Our target is a putative Se/S carrier protein-like domain-containing protein from a Fermentibacteria bacterium, or possibly just one domain of it. The site we are looking at runs from a helix, through a loop, onto a strand, and it mixes hydrophobic and charged side chains.

Here is the target: MADHLYMIFKSMTHVLSAERTARKSGIFCRMVPIPREISTDCGMCISVKTQDGPAFLDAVKEKGLEPERVEEHEGSGPKSRCYYS

And here is our starting antibody Fv: VH: EVQLQESGPSLVKPSQTLSLTCSVTGDSITNKYWSWIRKFPGNKLEYMGYINIDGDTDYHPSLKSRISITRDTSKNQYYLQLNSVTTEDTATYYCASGSGSVWGAGTTVTVSS VL: DIVLTQSPATLSVTPGDSVSLSCRASQSVVMFLHWYQQKSHESPRLLIKYANQLVSGIPSRFSGSGSGTDFTLSINSVETEDFGMYFCQQTPRLLKTFGGGTKLEIK

The predicted pose of the binder on its target:
């Protein structure tokens, strides 16, 4: 099982709201660039420890937020940068 | 309490467009994402697609060329449109919250000449 | 697409028996697998979320386990109200595919 998950939302407004909601719930997460193998669009997503995935999703769901996609990654963080799309 | 109810025709002819409405009560449709799911004869479920809180949609690849999910926030309703139906589209159609915690009662649609 | 394969297709039991239903994914879904029950003429009902979390209001005789590709729904001491279809669903991918279902029926 991978160490971390990418939580990918459709808009930056949702990413910011999800990060804020998770922090208020005591869930550590990091805002990181979306890996290019997932999306060629420039954007940010949220990285969270795999074991915290369910708690993260339940917390953001209470605010009407759900990611459009959840992807696994190893704990080294994103390997790609997005500068232009 | 959130409740969902499907409405629309029970019989549609092949090559026509299937149009269904989901009426939502107990919450605003802008607070969640909403799905359409169908159950074929033989008890197979297919996730057809969703509309999220921004109004953006995504669809099952096999349906992408002929499906549309839309909403009307003033009526608190969202809609399924499936073009060019065949007898293979005969199913019970459900609307559901994105989390799967709330489902409508379902509406059976038969595609037949 | 991630394919979910449920087995057995049909499970015939007597009330009071304990049973296990299997769901296998073609690719890892981590813990993002959910179990639904659907009785005749009813809508699906969410039982278990995230592989092992019992939904509020669902009897404690239901439990879930597994991660990655192999998942199990267990029912301790089946009651007459438990007969019907059981479906698994994966959600880490955009299209939230369902398994083909297991029919739990009275022997």
């Amino acid at each position: 099982m991978a160490d971390h998950l990418y939580m990918i939302f459709k808009s930056m407004t949702h990413v910011l709201s999800a990060e804020r909601t998770a922090r208020k719930s005591g869930i550590f997460c990091r805002m990181v660039p979306i890996p290019r193998e997932i999306s060629t669009d420039c954007g940010m997503c949220i990285s969270v420890k795999t074991q915290d995935g369910p708690a993260f999703l339940d917390a953001v769901k209470e605010k009407g937020l759900e990611p459009e996609r959840v992807e696994e990654h190893e704990g080294s963080g994103p390997k790609s940068r997005c500068y232009y799309s | 309490e959130v409740q969902l109810q499907e409405s629309g025709p029970s019989l549609v002819k092949p090559s026509q467009t299937l149009s269904l409405t989901c009426s939502v009560t107990g919450d605003s449709i802008t607070n969640k994402y909403w799905s359409w799911i169908r159950k074929f004869p033989g008890n197979k479920l297919e996730y057809m697609g969703y509309i999220n809180i921004d109004g953006d949609t995504d669809y099952h690849p096999s349906l992408k060329s002929r499906i549309s999910i839309t909403r009307d926030t003033s009526k608190n309703q969202y809609y399924l449109q499936l073009n060019s139906v065949t007898t293979e589209d005969t199913a019970t159609y459900y609307c559901a919250s994105g989390s799967g915690s709330v489902w409508g009662a379902g509406t059976t649609v038969t595609v037949s000449s | 697409d991630i394919v979910l394969t449920q087995s057995p297709a049909t499970l015939s039991v007597t009330p009071g028996d304990s049973v296990s239903l299997s769901c296998r994914a073609s690719q890892s879904v981590v813990m993002f697998l959910h179990w639904y029950q659907q009785k005749s003429h009813e809508s699906p009902r969410l039982l278990i979320k995230y592989a092992n979390q019992l939904v509020s209001g669902i009897p404690s005789r239901f439990s879930g386990s597994g991660s990655g590709t192999d998942f199990t729904l267990s029912i301790n001491s089946v009651e007459t109200e438990d007969f019907g279809m059981y479906f698994c669903q994966q959600t880490p991918r955009l299209l939230k595919t369902f398994g083909g279902g297991t029919k739990l029926e009275i022997k």

Numbering is sequential along each chain. Every structure and every effect on binding comes from computation, and none from experiment.

At the outset, the light chain covers target L5, P54, L57 and V70, while the heavy chain reaches target K10, H14, G64 and E66. We compare each variant with the working design, meaning the best so far.

We begin with heavy-chain N52K and light-chain S28A, and the predicted consequence is weakened binding. The asparagine, in CDR-H2, only brushes target K10, and the serine, in CDR-L1, only brushes target E72. The variant cannot be placed with confidence. A lysine beside K10 may be repelled, but we can't separate the two mutations.

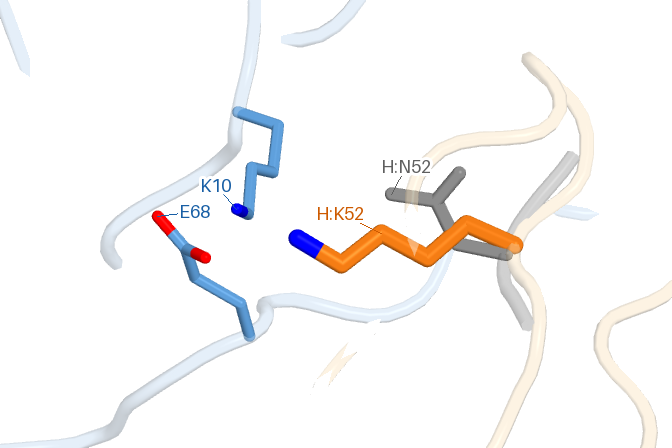
Heavy-chain N52K laid onto the earlier pose near target K10 and E68, with the old side chain gray, the new one orange and target residues blue. Only one of the repeated predictions is pictured each time, with dashes for its possible hydrogen bonds; some don't hold up in repeat predictions, and the text doesn't count them.

With heavy-chain T57D in place, predicted binding is about the same as for the working design. This CDR-H2 threonine grazes target K10, and the aspartate makes no consistent contact, so the added charge apparently finds no partner.

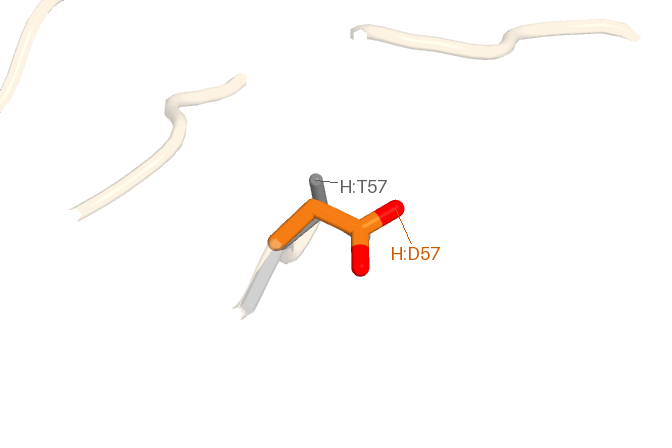
Heavy-chain T57D, with the old binder laid onto the new pose and no target residue close enough to draw.

Next we try light-chain Y50T, and binding drops sharply in the model. This CDR-L2 tyrosine lies against target P54, L57 and D58, along the helix, and hydrogen-bonds to D58. With threonine, the pose is uncertain. Presumably the short side chain can neither cover that surface nor reach the aspartate.

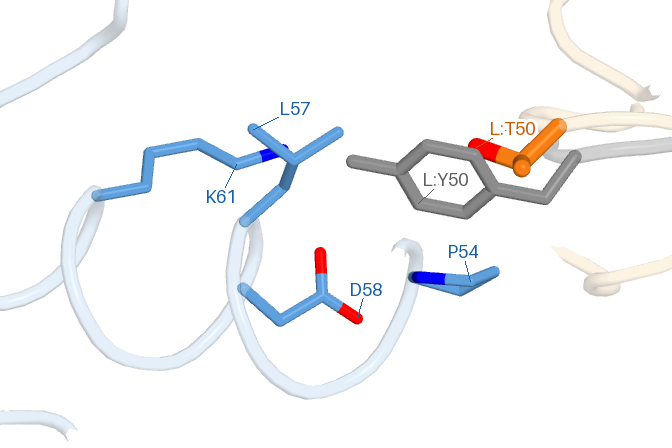
Light-chain Y50T laid onto the earlier pose, with target P54, L57, D58 and K61.

Light-chain S28K seems neutral for predicted binding. The lysine turns a glancing contact with target E72 into a salt bridge, yet we gain nothing. At the rim of an interface, water may compete well for both charges.

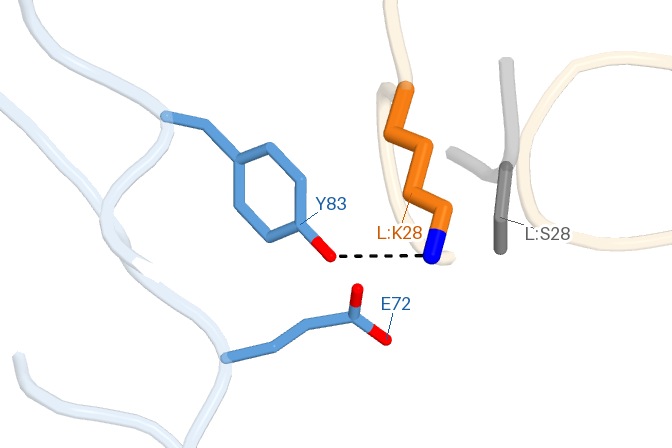
Light-chain S28K with target E72 and Y83.

Computationally, the binder carrying heavy-chain G98M and light-chain F32Y compares unfavorably with the working design. The CDR-H3 glycine just touches target E66, while the CDR-L1 phenylalanine sits against target L5, G53, L57 and V70. We get no reliable pose. A hydroxyl may be unwelcome in that hydrophobic patch, or the methionine may crowd its loop.

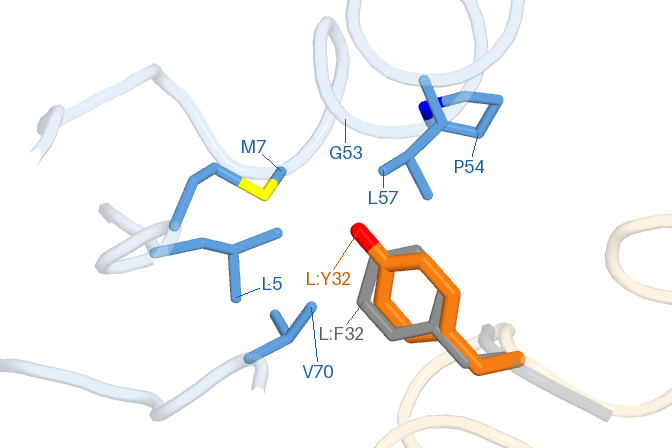
Light-chain F32Y with target L5, M7, G53, P54, L57 and V70.

For heavy-chain D56E and light-chain S28H, the predicted consequence is preserved binding. In CDR-H2, the aspartate rests against target K10, whereas the longer glutamate only skims it. The histidine, like the serine, hardly meets target E72. Both positions look tolerant.

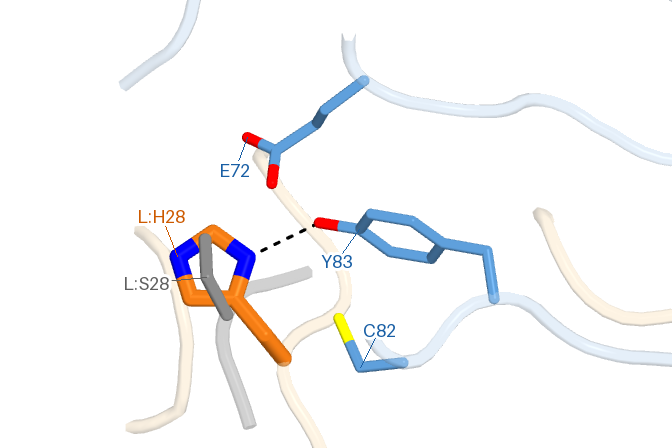
Light-chain S28H with target E72, C82 and Y83.

With heavy-chain Y50K and light-chain Y50M in place, predicted binding is far weaker than for the working design. These are different tyrosines: the heavy-chain one, in CDR-H2, has no lasting target contact, and the light-chain one is our ring on the helix. The pose is again unresolved. Methionine lacks both ring and hydroxyl, which could explain the loss, though the lysine may contribute.

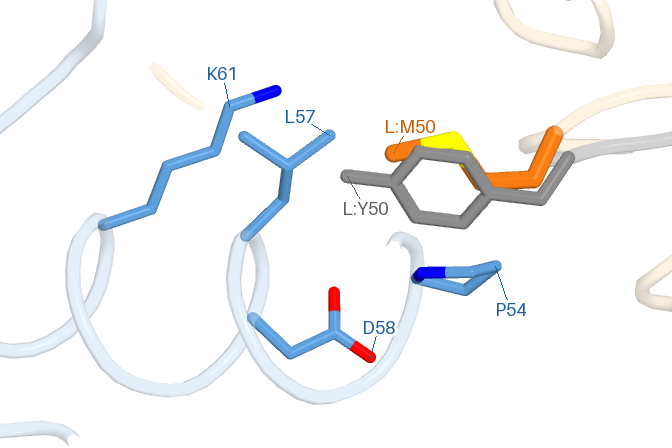
Light-chain Y50M with target P54, L57, D58 and K61.

We try heavy-chain D58Q, and binding holds steady in the model. This CDR-H2 aspartate forms a salt bridge with target K10, and the glutamine keeps no regular contact. So that particular bridge appears dispensable.

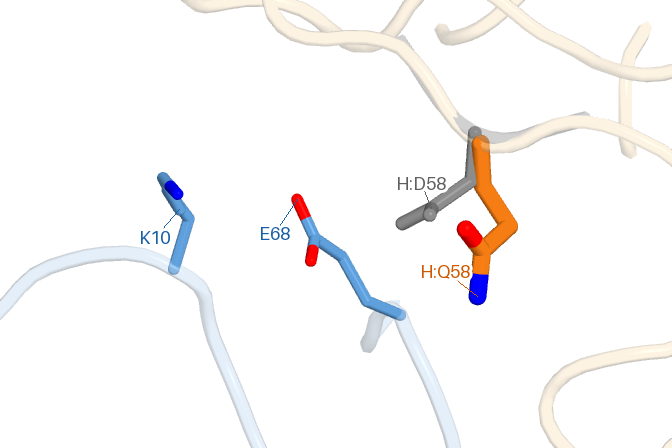
Heavy-chain D58Q with target K10 and E68.

Light-chain Y50S seems to hurt predicted binding badly. Once more the variant has no trustworthy pose. Serine has a hydroxyl, as threonine does, so a hydroxyl alone seems insufficient. The target helix probably needs the breadth and reach of the ring.

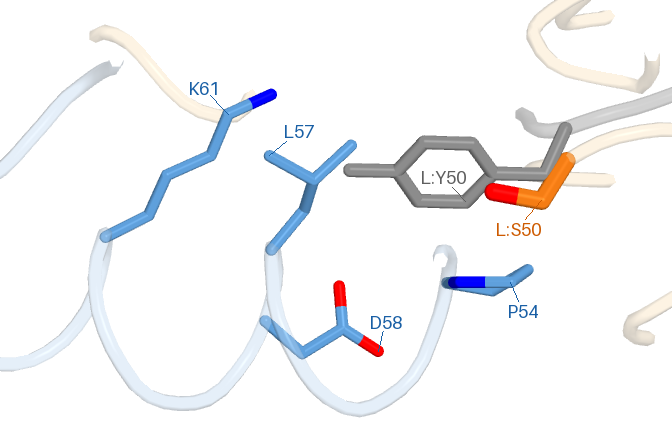
Light-chain Y50S with target P54, L57, D58 and K61.

Computationally, the binder carrying light-chain V30I compares favorably with the working design. This CDR-L1 valine contacts target M1, L5 and E72, and the isoleucine contacts L5 and E72. Those contacts don't explain the gain, although the extra carbon may fill the space beside L5 more snugly. We carry V30I forward.

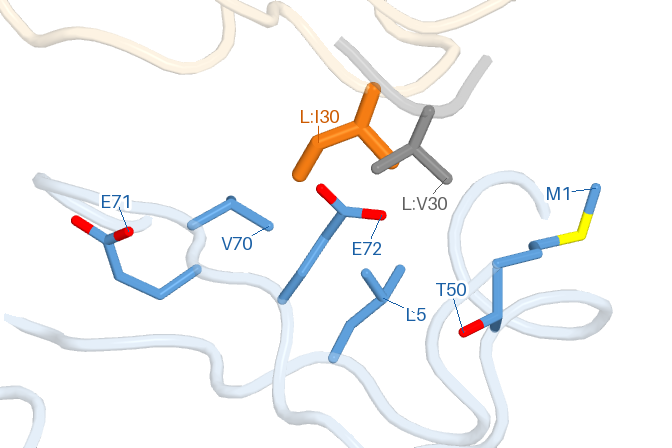
Light-chain V30I with target M1, L5, T50, V70, E71 and E72.

For heavy-chain N52D and light-chain M31F, the predicted consequence is greatly weakened binding. The aspartate trades faint contacts with target H14 and G64 for a salt bridge to K10. In CDR-L1, the phenylalanine keeps the methionine's contacts with target T50 and P54 and adds M1. Meanwhile, light-chain Y50 stops packing against target D58. Perhaps the rigid ring displaces that tyrosine, but this pair can't assign the blame.

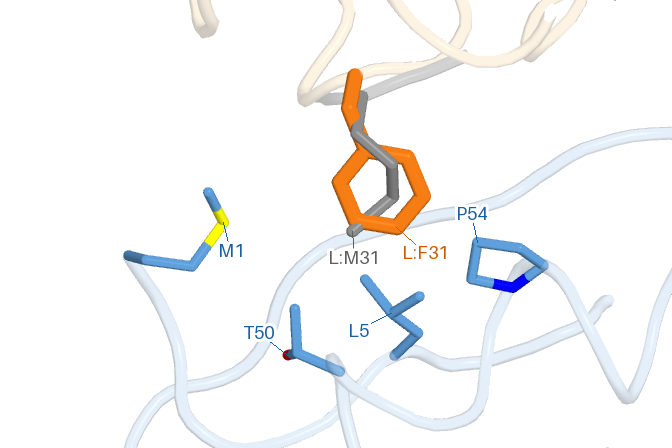
Light-chain M31F with target M1, L5, T50 and P54.

With light-chain T91D/P92V in place, predicted binding is stronger than for the working design. Both sit in CDR-L3. The threonine hardly reaches target K61 and E66, while the aspartate forms a salt bridge with K61, despite the like charge of E66 nearby. The valine keeps the proline's backbone hydrogen bond to target V70 and also packs against that residue. Light-chain L94 gains contact with target E66. Removing proline may let the loop settle along the strand, though we can't divide the credit. Both mutations join the working design.

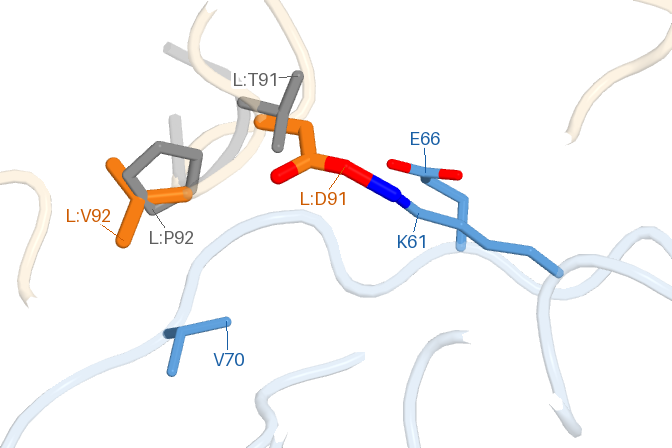
Light-chain T91D/P92V with target K61, E66 and V70.

Now we try light-chain M31F alone, and binding drops in the model. The ring again adds target M1 to T50 and P54, so the contacts show no obvious loss. I would infer that flexible methionine fits this spot better than a bulky ring.

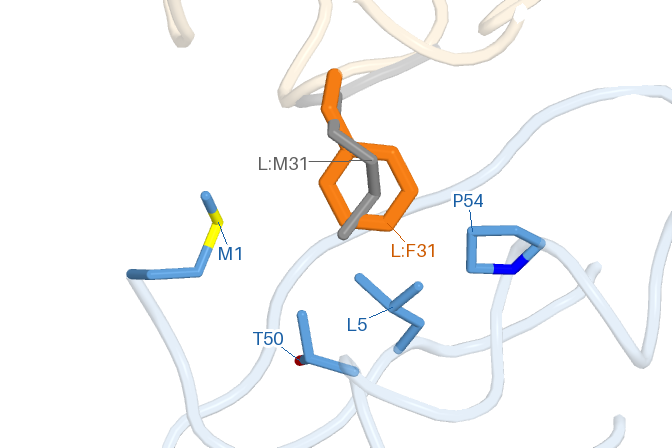
Light-chain M31F with target M1, L5, T50 and P54.

Light-chain I30V/V92P seems to hurt predicted binding severely. Both mutations restore starting residues, while light-chain D91 stays. At position 30, valine keeps target L5 and E72 but loses V70. The proline touches target L57, P67 and V70, but the backbone hydrogen bond to V70 is gone. Light-chain R93 stops packing on target R69, and light-chain L94 loses both its contact with target E66 and its backbone hydrogen bond to E68. This suggests that backbone pairing with the strand matters, and that D91 cannot sustain the gains by itself.

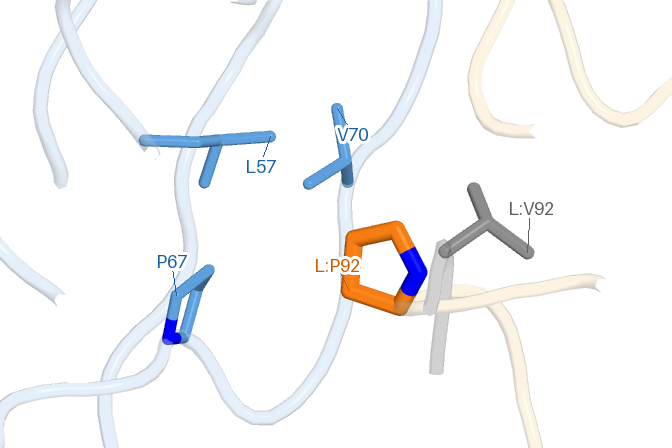
Light-chain V92P with target L57, P67 and V70.

Computationally, the binder carrying light-chain I30L/R93K compares unfavorably with the working design. Leucine keeps target V70 and E72 but loses L5, and light-chain M31 loses target T50. In CDR-L3, the arginine lies against target R69, hydrogen-bonds to the V70 backbone and forms a salt bridge with E71. The lysine merely brushes target E68 and R69. Both mutations look conservative, yet branching and the shape of a charged group can matter, and either could be responsible.

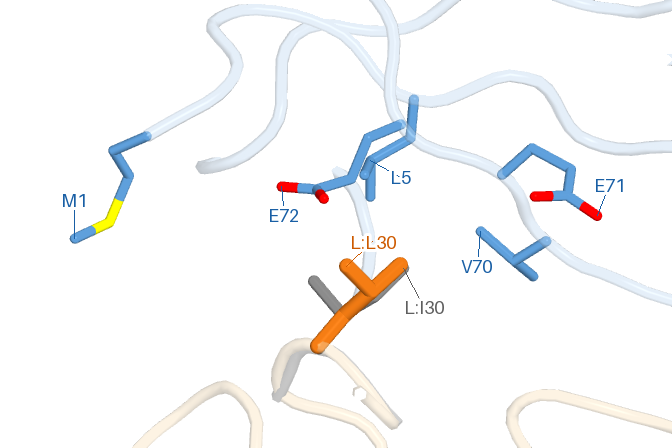
Light-chain I30L with target M1, L5, V70, E71 and E72.

For heavy-chain Y33N/N52D, the predicted consequence is strengthened binding. In CDR-H1, the asparagine keeps the tyrosine's contact with target G64 and adds a hydrogen bond to E66. The aspartate swaps a slight touch on target H14 for a salt bridge to K10. Heavy-chain D54 now pairs with K10 too, and heavy-chain S99 meets target K61. The smaller residue at 33 may let the heavy chain settle closer. Notice that N52D also appeared in a losing variant, so its own effect remains unknown. We keep both mutations.

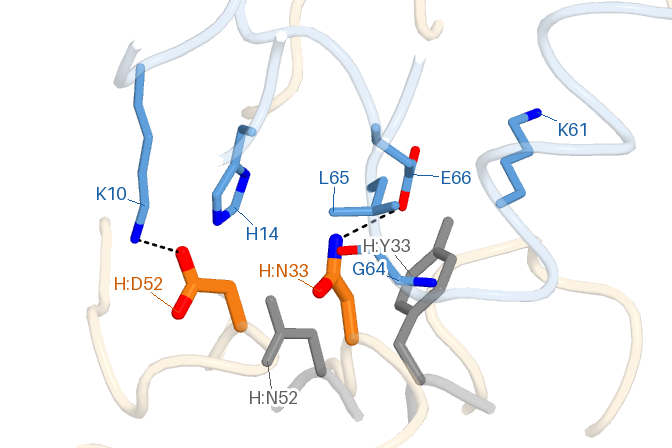
Heavy-chain Y33N/N52D with target K10, H14, K61, G64, L65 and E66.

With heavy-chain N33Y and light-chain M31F in place, predicted binding is weaker than for the working design. The tyrosine still hydrogen-bonds to target E66, but packs there instead of on G64. The phenylalanine adds target M1 and L5 to T50 and P54. Heavy-chain D54 gains packing against target K10, while heavy-chain S99 loses target K61. Since M31F is unfavorable alone, we can't say what the tyrosine costs.

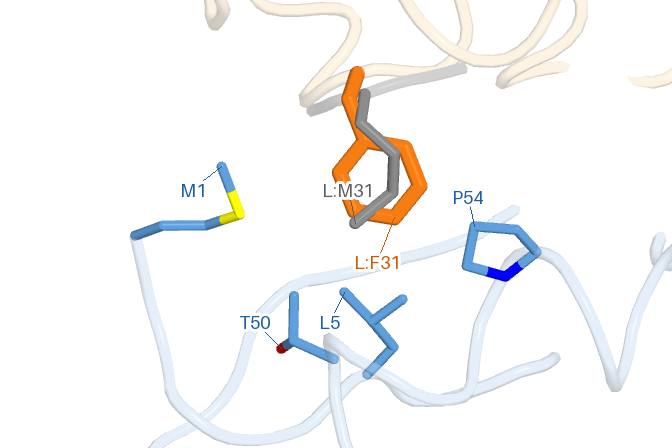
Light-chain M31F with target M1, L5, T50 and P54.

That leaves our best design, with heavy-chain Y33N/N52D and light-chain V30I/T91D/P92V. It is predicted to bind far better than the start, and its modelled interface is confident.

Here is its sequence: VH: EVQLQESGPSLVKPSQTLSLTCSVTGDSITNKNWSWIRKFPGNKLEYMGYIDIDGDTDYHPSLKSRISITRDTSKNQYYLQLNSVTTEDTATYYCASGSGSVWGAGTTVTVSS VL: DIVLTQSPATLSVTPGDSVSLSCRASQSVIMFLHWYQQKSHESPRLLIKYANQLVSGIPSRFSGSGSGTDFTLSINSVETEDFGMYFCQQDVRLLKTFGGGTKLEIK

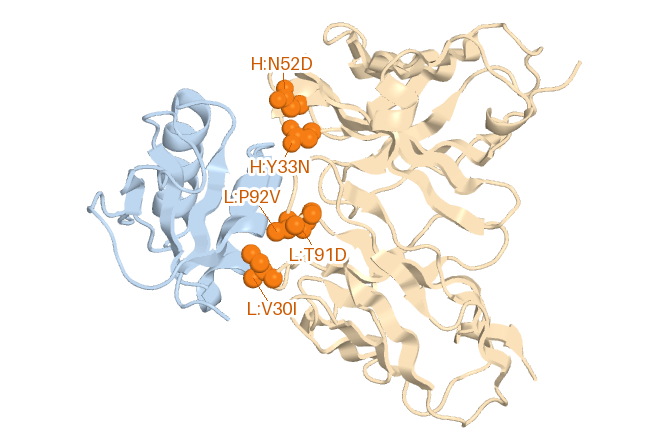
The final complex, with the target pale blue, the binder pale orange and side chains that differ from the start as orange spheres.

So what does this target want? The predictions favor a closely fitted hydrophobic center, with light-chain Y50 on the target helix and light-chain I30, M31 and F32 over the patch formed by target L5, T50, P54, L57 and V70. They favor a CDR-L3 whose backbone pairs with target E68 and V70, with valine at 92, arginine at 93 reaching target E71, and aspartate at 91 facing target K61. On the heavy chain, they favor asparagine at 33 by target E66, together with aspartates at 52 and 54 around target K10. Several of these preferences rest on mutations made in pairs.

The predictions argue most clearly against shrinking light-chain Y50 or putting phenylalanine at light-chain 31. More tentatively, they argue against proline at light-chain 92 and lysine at heavy-chain 52. And they give little reward for changing charges at light-chain 28 or heavy-chain 57 and 58, where a salt bridge can come or go with no clear effect on modelled binding.